The starting design is a 120-residue nanobody modelled against a bacterial NADAR family protein, resting mainly across the target's helices.

Target sequence: MVSGFQEESWRQVREQIVLCGNFQKFLQNPPLRSFLLQTGDRILVEANPYDRIWGIGMSKYQSGIQDPGNWRGLNLLGFALMQVRTMLRSLANQGDTGW

Starting nanobody: QVQLQESGGGLVQPGGSLRLSCAASGSIDPLDVMGWYRQDPGKGRELVALIFQVGLTIYAGSVKGRFTISRDNAKNTVYLEMSSLKPEDTAVYYCNAYLFPSPIDITEFWGQGTQVTVSS

A model of the two together, with the target as the first chain:
């Protein structure tokens, strides 16, 4: 059983693994990178009724999904993709990076 | 306010080694991601290497096996050990970092750059 500081540390490691893996994925795939960059500054939401950690615990068809106060999950994947988007934008703003 | 200061650049012969350092000041917490980009005159910046707070690393293919990135979270400092240097590695090397205070609050920092020149 994990509690307190150790559970928070494990959550942080988990989030950075997902961030790192997704950054590599989008960095190495120009069409996916372009799609992600085209979302601008929108808040990205993982609508998954079965995942309350990486998604919001709601399907995209449920009413109220646009209001974060109704979310049943943490949306950690959506937030990780927003972080990846920001990191990739720096490369796009600097011109051709060869990736 | 976070400020990044690079050091360790210079002139080196092909096959030589250099160690770059970048210290972040103005932040109590370790930065979430730190790393290095480089830029030749007239070209865009290219990623060299990134290191995450938890130690995960990403390298550009052109430097993998020759460069090693590391960090000291207590000092908020990132290092780039460069070996087997080639003329193609000549560039201004920029320190880069990110801080994520919240899921939607993303702050990006850049240093002023340090010149690395590989020439006989």
């Amino acid at each position: 059983m994990v509690s307190g500081f150790q559970e928070e540390s494990w959550r942080q490691v988990r989030e950075q693994i997902v961030l790192c893996g997704n950054f590599q994925k989008f960095l190495q795939n120009p069409p996916l990178r372009s799609f992600l960059l085209q979302t601008g500054d929108r808040i990205l939401v993982e609508a998954n009724p079965y995942d309350r950690i990486w998604g919001i615990g709601m399907s995209k068809y449920q009413s109220g999904i646009q209001d974060p106060g109704n979310w049943r999950g943490l949306n950690l994947l959506g937030f990780a993709l927003m972080q990846v988007r920001t990191m990739l934008r720096s490369l796009a703003n600097q011109g051709d990076t060869g990736w | 306010q976070v400020q990044l200061q690079e050091s360790g650049g210079g002139l080196v012969q092909p096959g030589g080694s250099l160690r770059l350092s970048c210290a972040a000041s103005g932040s109590i917490d370790p930065l979430d991601v730190m790393g290095w980009y480089r830029q030749d005159p007239g070209k865009g910046r290219e990623l060299v290497a990134l290191i995450f707070q938890v130690g995960l690393t990403i390298y550009a293919g052109s430097v993998k096996g020759r460069f090693t990135i590391s960090r000291d979270n207590a000092k908020n400092t990132v290092y780039l050990e460069m070996s087997s240097l080639k003329p193609e590695d000549t560039a201004v090397y920029y320190c880069n970092a990110y801080l994520f205070p919240s899921p939607i609050d993303i702050t990006e920092f850049w240093g002023q750059g340090t010149q690395v020149t590989v020439s006989s």

Every structure and binding effect here is a computed prediction, with nothing measured in a laboratory. Numbering runs sequentially along each chain rather than following an antibody scheme.

The binder's CDR2 loop, including Phe52, Val54, Leu56 and Ile58, covers the target helix running through Val13, Gln16, Cys20 and Phe23. CDR3 lies along another helix, from target Phe79 to Ser90. The binder's framework reaches target Leu91 and Gln94, while its Asp32, in CDR1, makes a backbone hydrogen bond with target Gln16. Each step edits the template, meaning the best design so far.

## Step 1

In which direction do D32Y, P101N and I106L shift predicted affinity? Upward, and this variant becomes the template.

Binder Tyr32 trades the hydrogen bond for packing against target Gln16 and Leu19, a plausible use for an aromatic ring. In CDR3, Leu106 keeps target Thr86 and exchanges Gln83 for the greasier Met87. Position 101 makes no lasting contact before or after. The edits arrive together, so they share the credit.

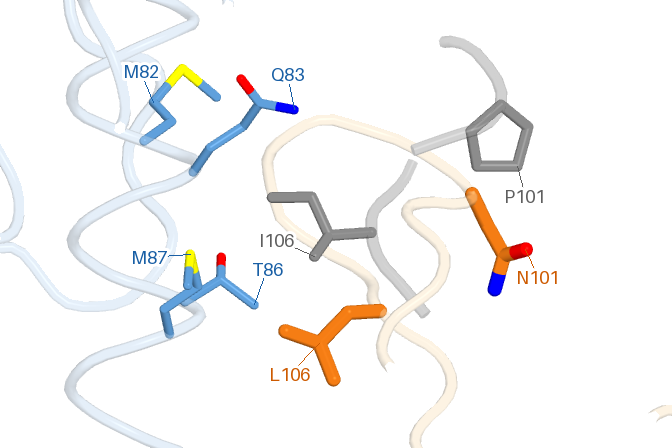
I106L and P101N near target Met82, Gln83, Thr86 and Met87, with old side chains gray, new ones orange and target residues blue. Here and below, any dashes link polar atoms that lie close in one sampled model; the text goes by what most predictions agree on, which may be fewer bonds.

## Step 2

With Q53K, I58L and P103R, is predicted binding stronger or weaker? Neither; it is about equal, and the template stays.

Binder Arg103 forms a salt bridge with target Glu15 and leans against Leu76 and Phe79. However, binder Leu58 loses target Phe23 and Trp99, and Lys53 keeps only the backbone hydrogen bond to target Gln16. Gains and losses may cancel.

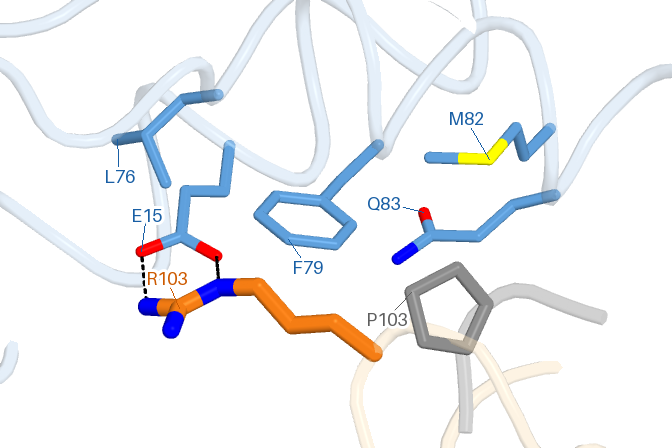
P103R near target Glu15, Leu76, Phe79, Met82 and Gln83.

## Step 3

Would V54N, I58Q and F100S be expected to raise or lower binding? Lower it sharply.

In the template, binder Val54 touches target Val13 and Gln16, Ile58 covers target Cys20 and Phe23, and Phe100 meets target Met87. The variant has no reliable placement. Making all three side chains polar probably removes too much hydrophobic packing.

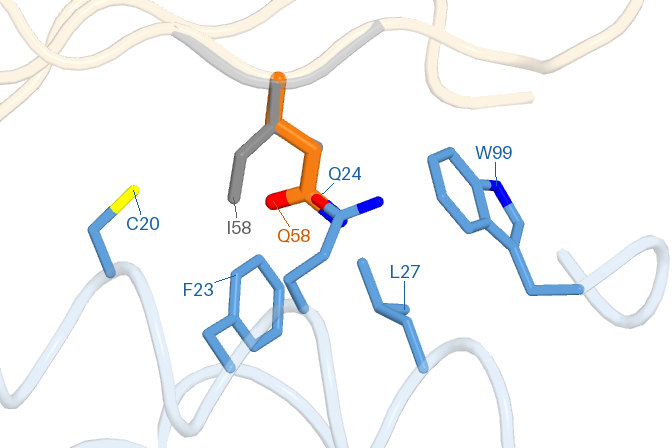
I58Q, overlaid on the template's pose, near target Cys20, Phe23 and Gln24.

## Step 4

Suppose L56N, Y98L and D105P are swapped in: is that an upgrade? No, a large predicted downgrade.

The complex cannot be modelled with confidence. Asparagine seems a poor substitute for binder Leu56 against target Ile17 and Cys20, and proline at 105 could distort CDR3. Binder Tyr98 also gives up the ring that meets target Met87, so the cause remains open.

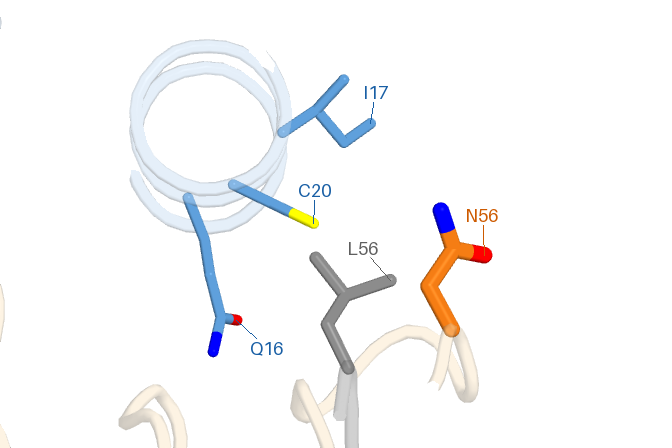
L56N near target Gln16, Ile17 and Cys20.

## Step 5

What is the expected effect of F52N, F100L and I104L? Greatly diminished binding.

No dependable pose emerges. Binder Phe52 normally spans target Gln16, Leu19 and Cys20, a surface that small, polar asparagine would struggle to cover. The CDR3 edits stay hydrophobic but reshape side chains facing target Met82 and Met87, and may contribute.

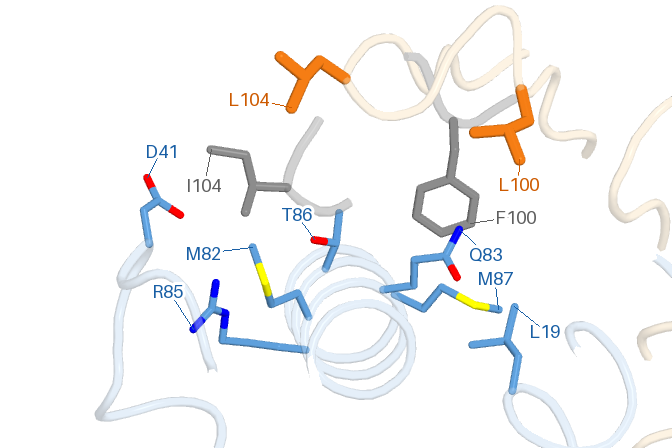
I104L and F100L, overlaid on the template's pose, near target Met82, Gln83, Thr86 and Met87.

## Step 6

Which way do L31P, I58L, P103R and E108I move affinity? Upward, by prediction, and all four edits enter the template.

The pose shifts. Binder Arg103 again pairs with target Glu15, and Leu58 sits against target Cys20 and Gln24. Binder Ile108 replaces a hydrogen bond to target Ser90 with packing against Thr86 and Ser90, while Pro31 makes no lasting contact. Since I58L and P103R also appear in the neutral step 2, the difference may lie in adding L31P and E108I or in leaving out Q53K.

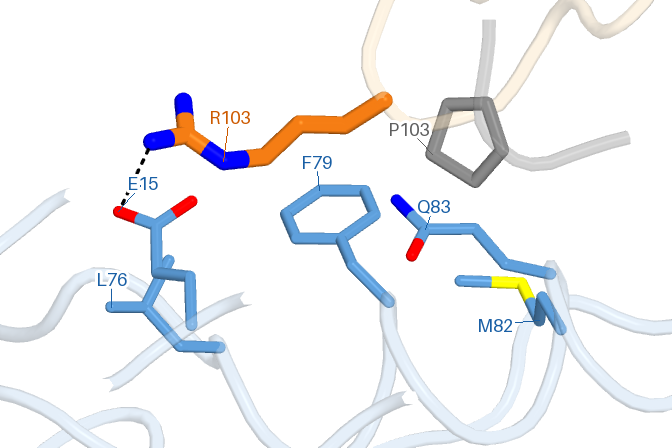
P103R beside target Glu15, Leu76, Phe79, Met82 and Gln83.

## Step 7

Do Y32D, Q53R and R103P make modelled binding stronger or weaker? Much weaker.

Binder Asp32 only grazes target Gln16 and no longer covers Leu19. Pro103 keeps target Phe79 but cannot form the Glu15 salt bridge. Position 53 stays marginal, so the two reversions are the likelier causes.

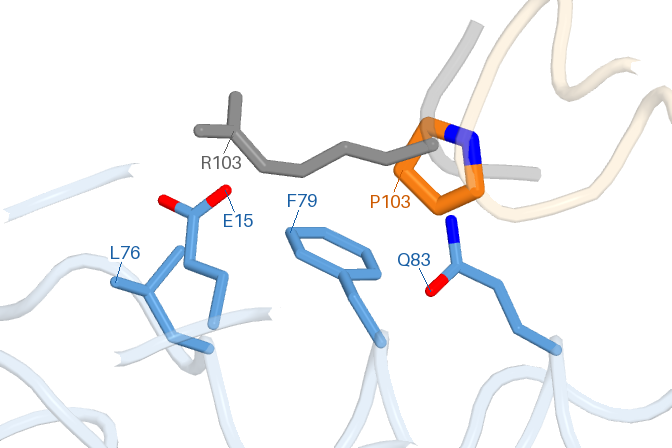
R103P near target Glu15, Leu76, Phe79 and Gln83.

## Step 8

Relative to the template, should L58I, Y98I, I104F and L106H raise or lower binding? Lower it, most likely by a lot.

Binder Ile58 regains target Phe23, Ile98 keeps target Met87, and Phe104 adds target Ile43. His106 hydrogen-bonds to target Thr86 but loses Gln83. Some contacts slip elsewhere, including binder Leu47 against target Leu27, but these mixed changes do not clearly explain so large a drop.

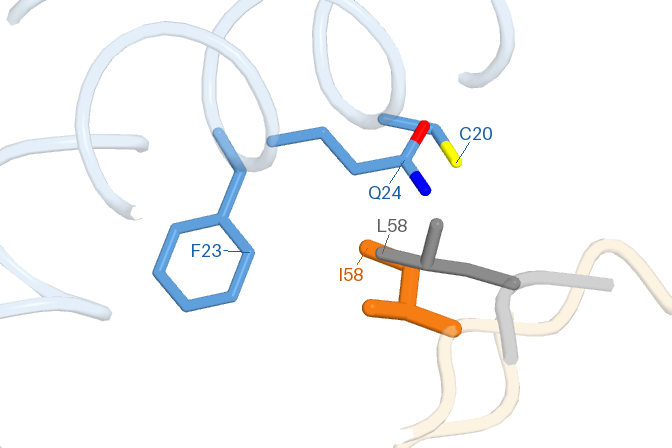
L58I near target Cys20, Phe23 and Gln24.

## Step 9

Would swapping in Q53K, Y98A and F100Y be an upgrade? Yes, a predicted upgrade, and the template takes all three.

Binder Lys53 makes a backbone hydrogen bond with target Gln16, which glutamine had only brushed. Ala98 lets go of target Met87, which binder Leu106 now reaches, and Tyr100 loses target Leu19 and merely skims Gln83. The smaller alanine may let CDR3 settle, though the contacts alone do not account for the gain.

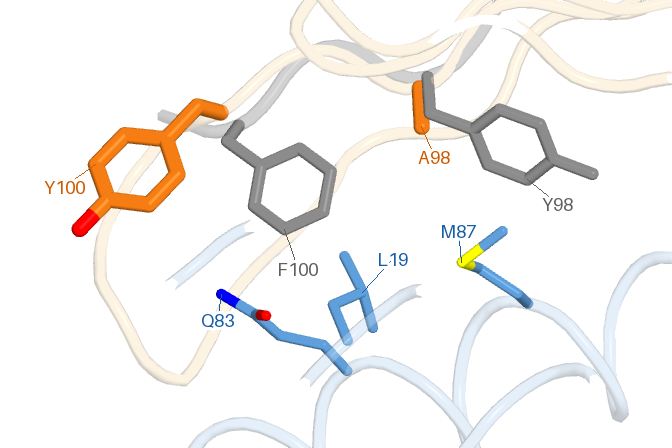
F100Y and Y98A near target Leu19, Gln83 and Met87.

## Step 10

What should Y32D, L58V, R103P and I108E do to binding? They are expected to diminish it greatly.

The pose shifts, and binder Asp32 and Pro103 again forfeit target Leu19 and Glu15, respectively. The shorter Val58 exchanges target Cys20 for Phe23, and Glu108 returns to hydrogen bonding with target Ser90. The resemblance to step 7 suggests that Tyr32, Arg103 or both help hold the binder.

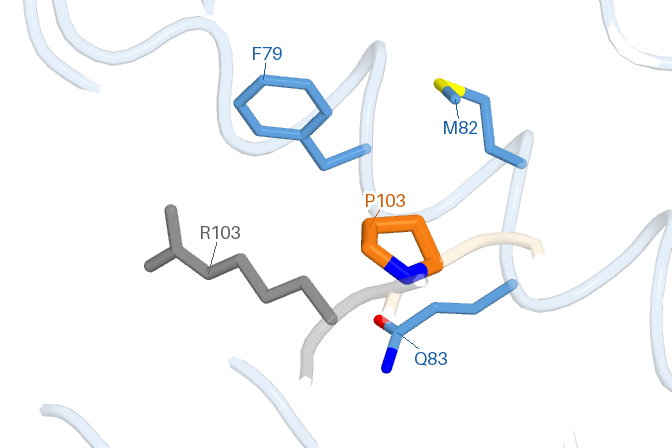
R103P near target Phe79, Met82 and Gln83, with the template overlaid on the new pose.

## Step 11

In which direction do S102A, R103I and L106Y push predicted affinity? Steeply downward.

The binder's placement becomes uncertain. Its Ser102 had little contact to lose, but Ile103 has no charge to offer target Glu15. Tyrosine at 106 may also be too bulky where leucine fits against target Gln83 and Met87.

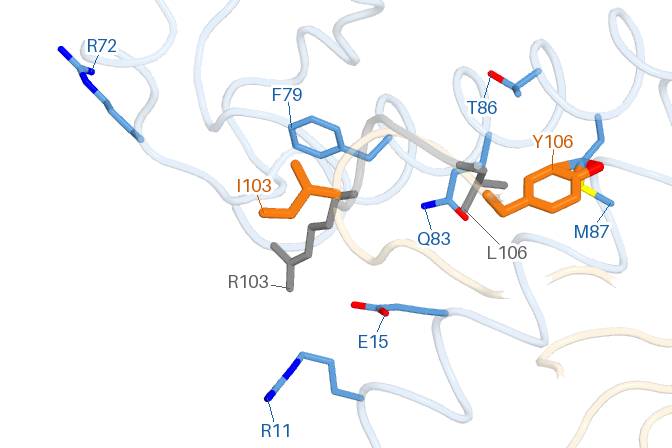
R103I and L106Y near target Glu15, Phe79, Gln83, Thr86 and Met87.

## Step 12

Is the L50V, V54L and L106H variant predicted to bind more strongly or more weakly? Far more weakly.

No trustworthy pose is found. Valine at binder position 50 may fall short of target Phe23, while leucine at 54 may crowd target Val13 and Gln16. Histidine at 106, shared with step 8, brings polarity beside target Met87.

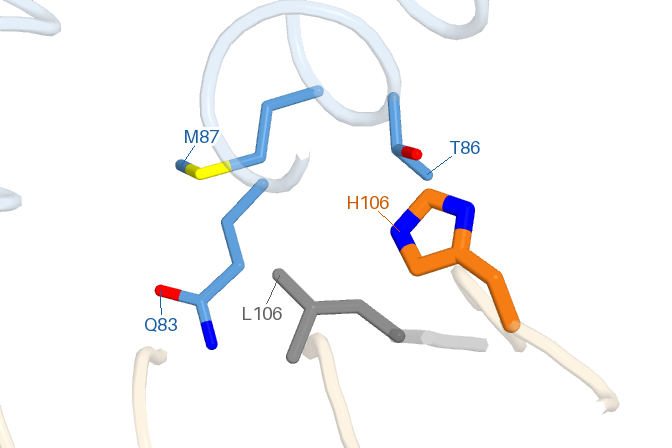
L106H, overlaid on the template's pose, near target Gln83, Thr86 and Met87.

## Step 13

Would Y32N, F52Y, R103K and I104F raise or lower expected binding? Lower it substantially.

The binder adopts a different pose. Its Tyr52 moves to target Leu76 and Phe79, and Phe104 to the target stretch from Glu7 to Arg14. Binder Asn32 and Lys103 hardly engage, and the salt bridge disappears. Keeping a positive charge at 103 is apparently insufficient amid these other edits.

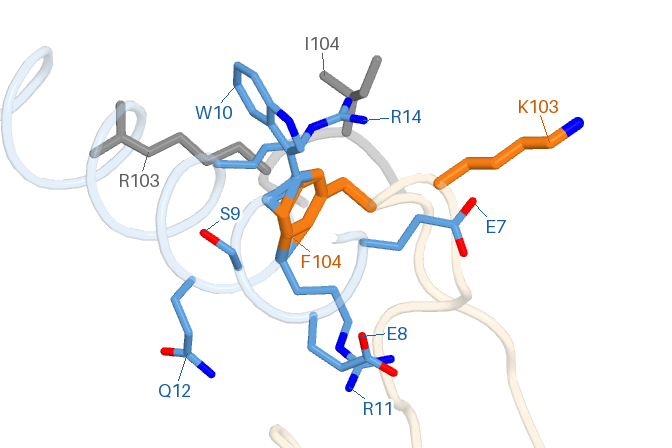
I104F and R103K near target Glu7, Glu8, Arg11 and Arg14, with the template overlaid on the new pose.

## Step 14

Suppose V54A, I104K and I108N go in: does binding improve? No, the prediction is a major downgrade.

The modelled complex is unreliable. Alanine offers target Val13 less surface than binder Val54 does, lysine replaces the isoleucine against target Phe79 and Met82, and asparagine replaces the one against target Thr86 and Ser90. The combined loss of nonpolar packing is a plausible cause.

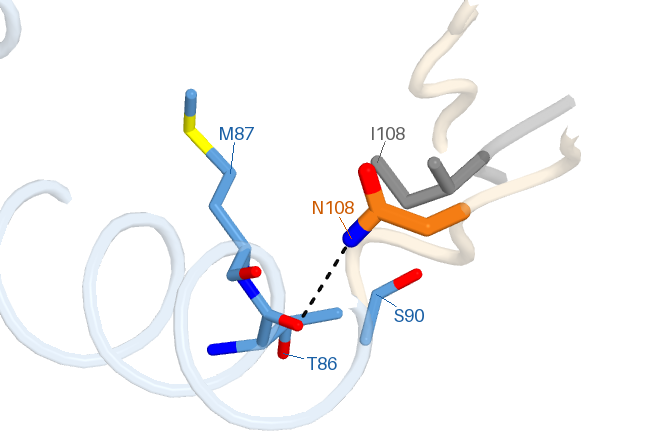
I108N near target Thr86, Met87 and Ser90.

## Step 15

What effect is expected from Y100L, R103S and I104K? Essentially none, so the template is kept.

Binder Ser103 gives up the salt bridge, but Lys104 takes over, pairing with target Glu15, lying against Phe79 and making a backbone hydrogen bond with Gln83. It does so despite the like charge of target Arg11 nearby. Binder Leu100 stays as peripheral as tyrosine. The positive charge, it seems, can come from either loop position.

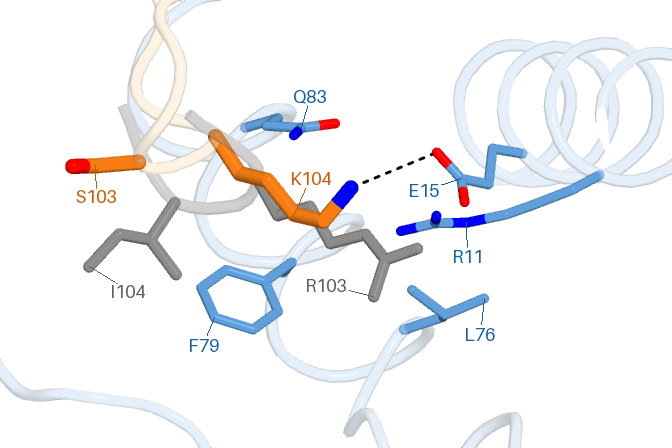
I104K and R103S near target Arg11, Glu15, Phe79 and Gln83, with the template overlaid on the new pose.

## Step 16

Where do L58Y, Y100D and I104S take predicted affinity? Far downward.

Binder Tyr58 gains a hydrogen bond to target Gln28 but leaves Cys20. Ser104 loses target Met82, and Asp100 makes no lasting contact. Although unedited, binder Arg103 loses target Glu15 and Phe79, which suggests that its grip depends on the surrounding loop.

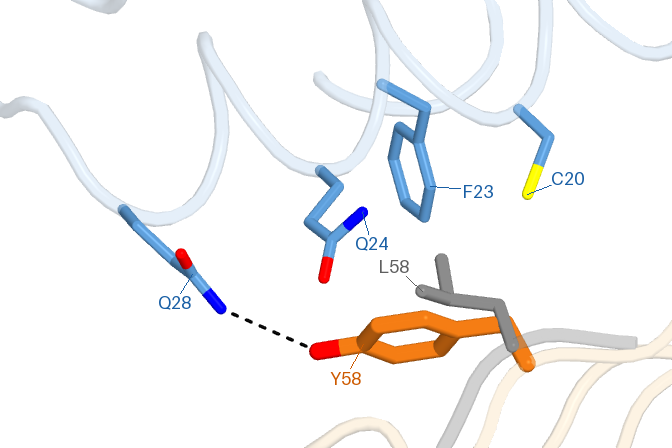
L58Y near target Cys20, Phe23, Gln24 and Gln28.

## Step 17

With L50Y, Y100F and R103N, is computed binding stronger or weaker? Much weaker.

The binder finds no convincing position. Its Asn103 cannot form a salt bridge with target Glu15, and no neighboring lysine stands in. Tyr50 may crowd target Phe23. Phe100, present in earlier templates, is a less likely culprit.

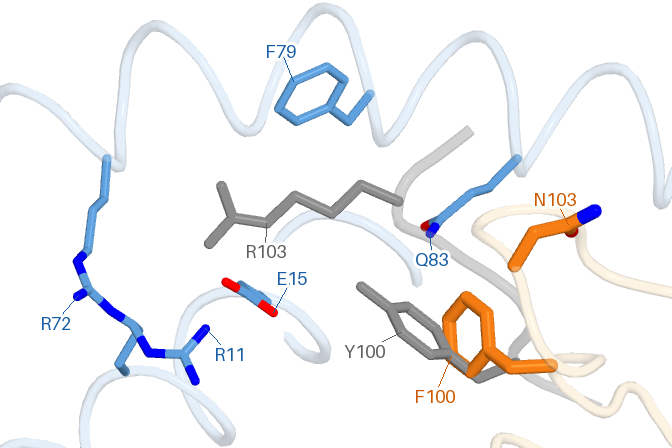
R103N and Y100F, overlaid on the template's pose, near target Glu15, Phe79 and Gln83.

## Step 18

Should F52I, R103K and I104F raise or lower binding? Lower it markedly, most likely.

Here too the pose is uncertain. Isoleucine at binder position 52 lacks the broad ring that covers target Leu19 and Cys20. R103K and I104F, shared with step 13, may disturb the fit around target Glu15 and Phe79, but neither is tested alone.

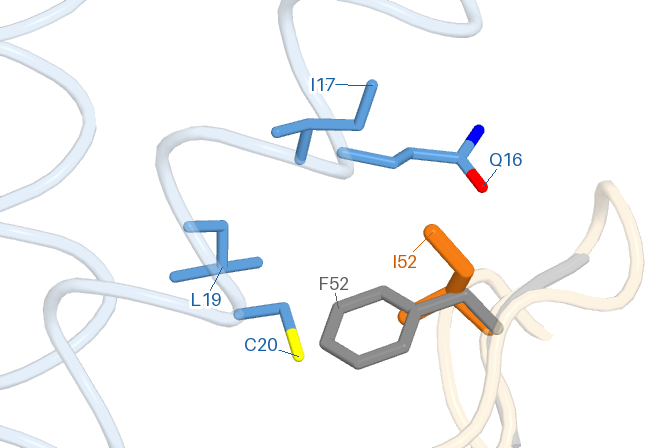
F52I, overlaid on the template's pose, near target Gln16, Ile17, Leu19 and Cys20.

## What the target wants

The best design is the template from step 9, predicted to bind far better than the start and with a confidently modelled interface. It carries L31P, D32Y, Q53K, I58L, Y98A, F100Y, P101N, P103R, I106L and E108I.

Its sequence: QVQLQESGGGLVQPGGSLRLSCAASGSIDPPYVMGWYRQDPGKGRELVALIFKVGLTLYAGSVKGRFTISRDNAKNTVYLEMSSLKPEDTAVYYCNAALYNSRIDLTIFWGQGTQVTVSS

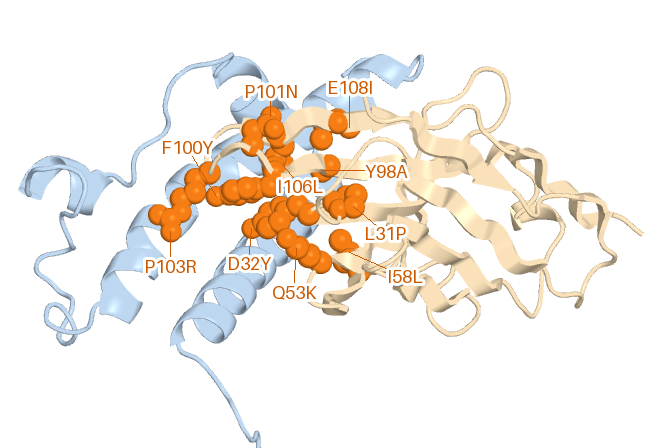
The final complex, with the target pale blue, the binder pale orange and side chains that differ from the start as orange spheres.

Because edits come in groups, preferences at single positions remain inferences. Against the target helix from Val13 to Gln24, the predictions favor aromatic binder residues, Tyr32 and Phe52, over Gln16 and Leu19, flanked by aliphatic Leu50, Val54, Leu56 and leucine or isoleucine at 58.

In CDR3, they favor a positive side chain that reaches target Glu15 while lying against Phe79: Arg103 beside Ile104, or about equally Lys104 beside Ser103. Binder Leu106 and Ile108 suit the target surface from Gln83 to Ser90, while framework Tyr37, Arg45 and Trp110 cover target Leu91 and Gln94. Binder positions 98 and 100 need little direct contact.

The predictions argue against making the hydrophobic CDR2 contacts polar, replacing Phe52, putting phenylalanine at 104 or histidine or tyrosine at 106, and giving up the Glu15 salt bridge without a substitute.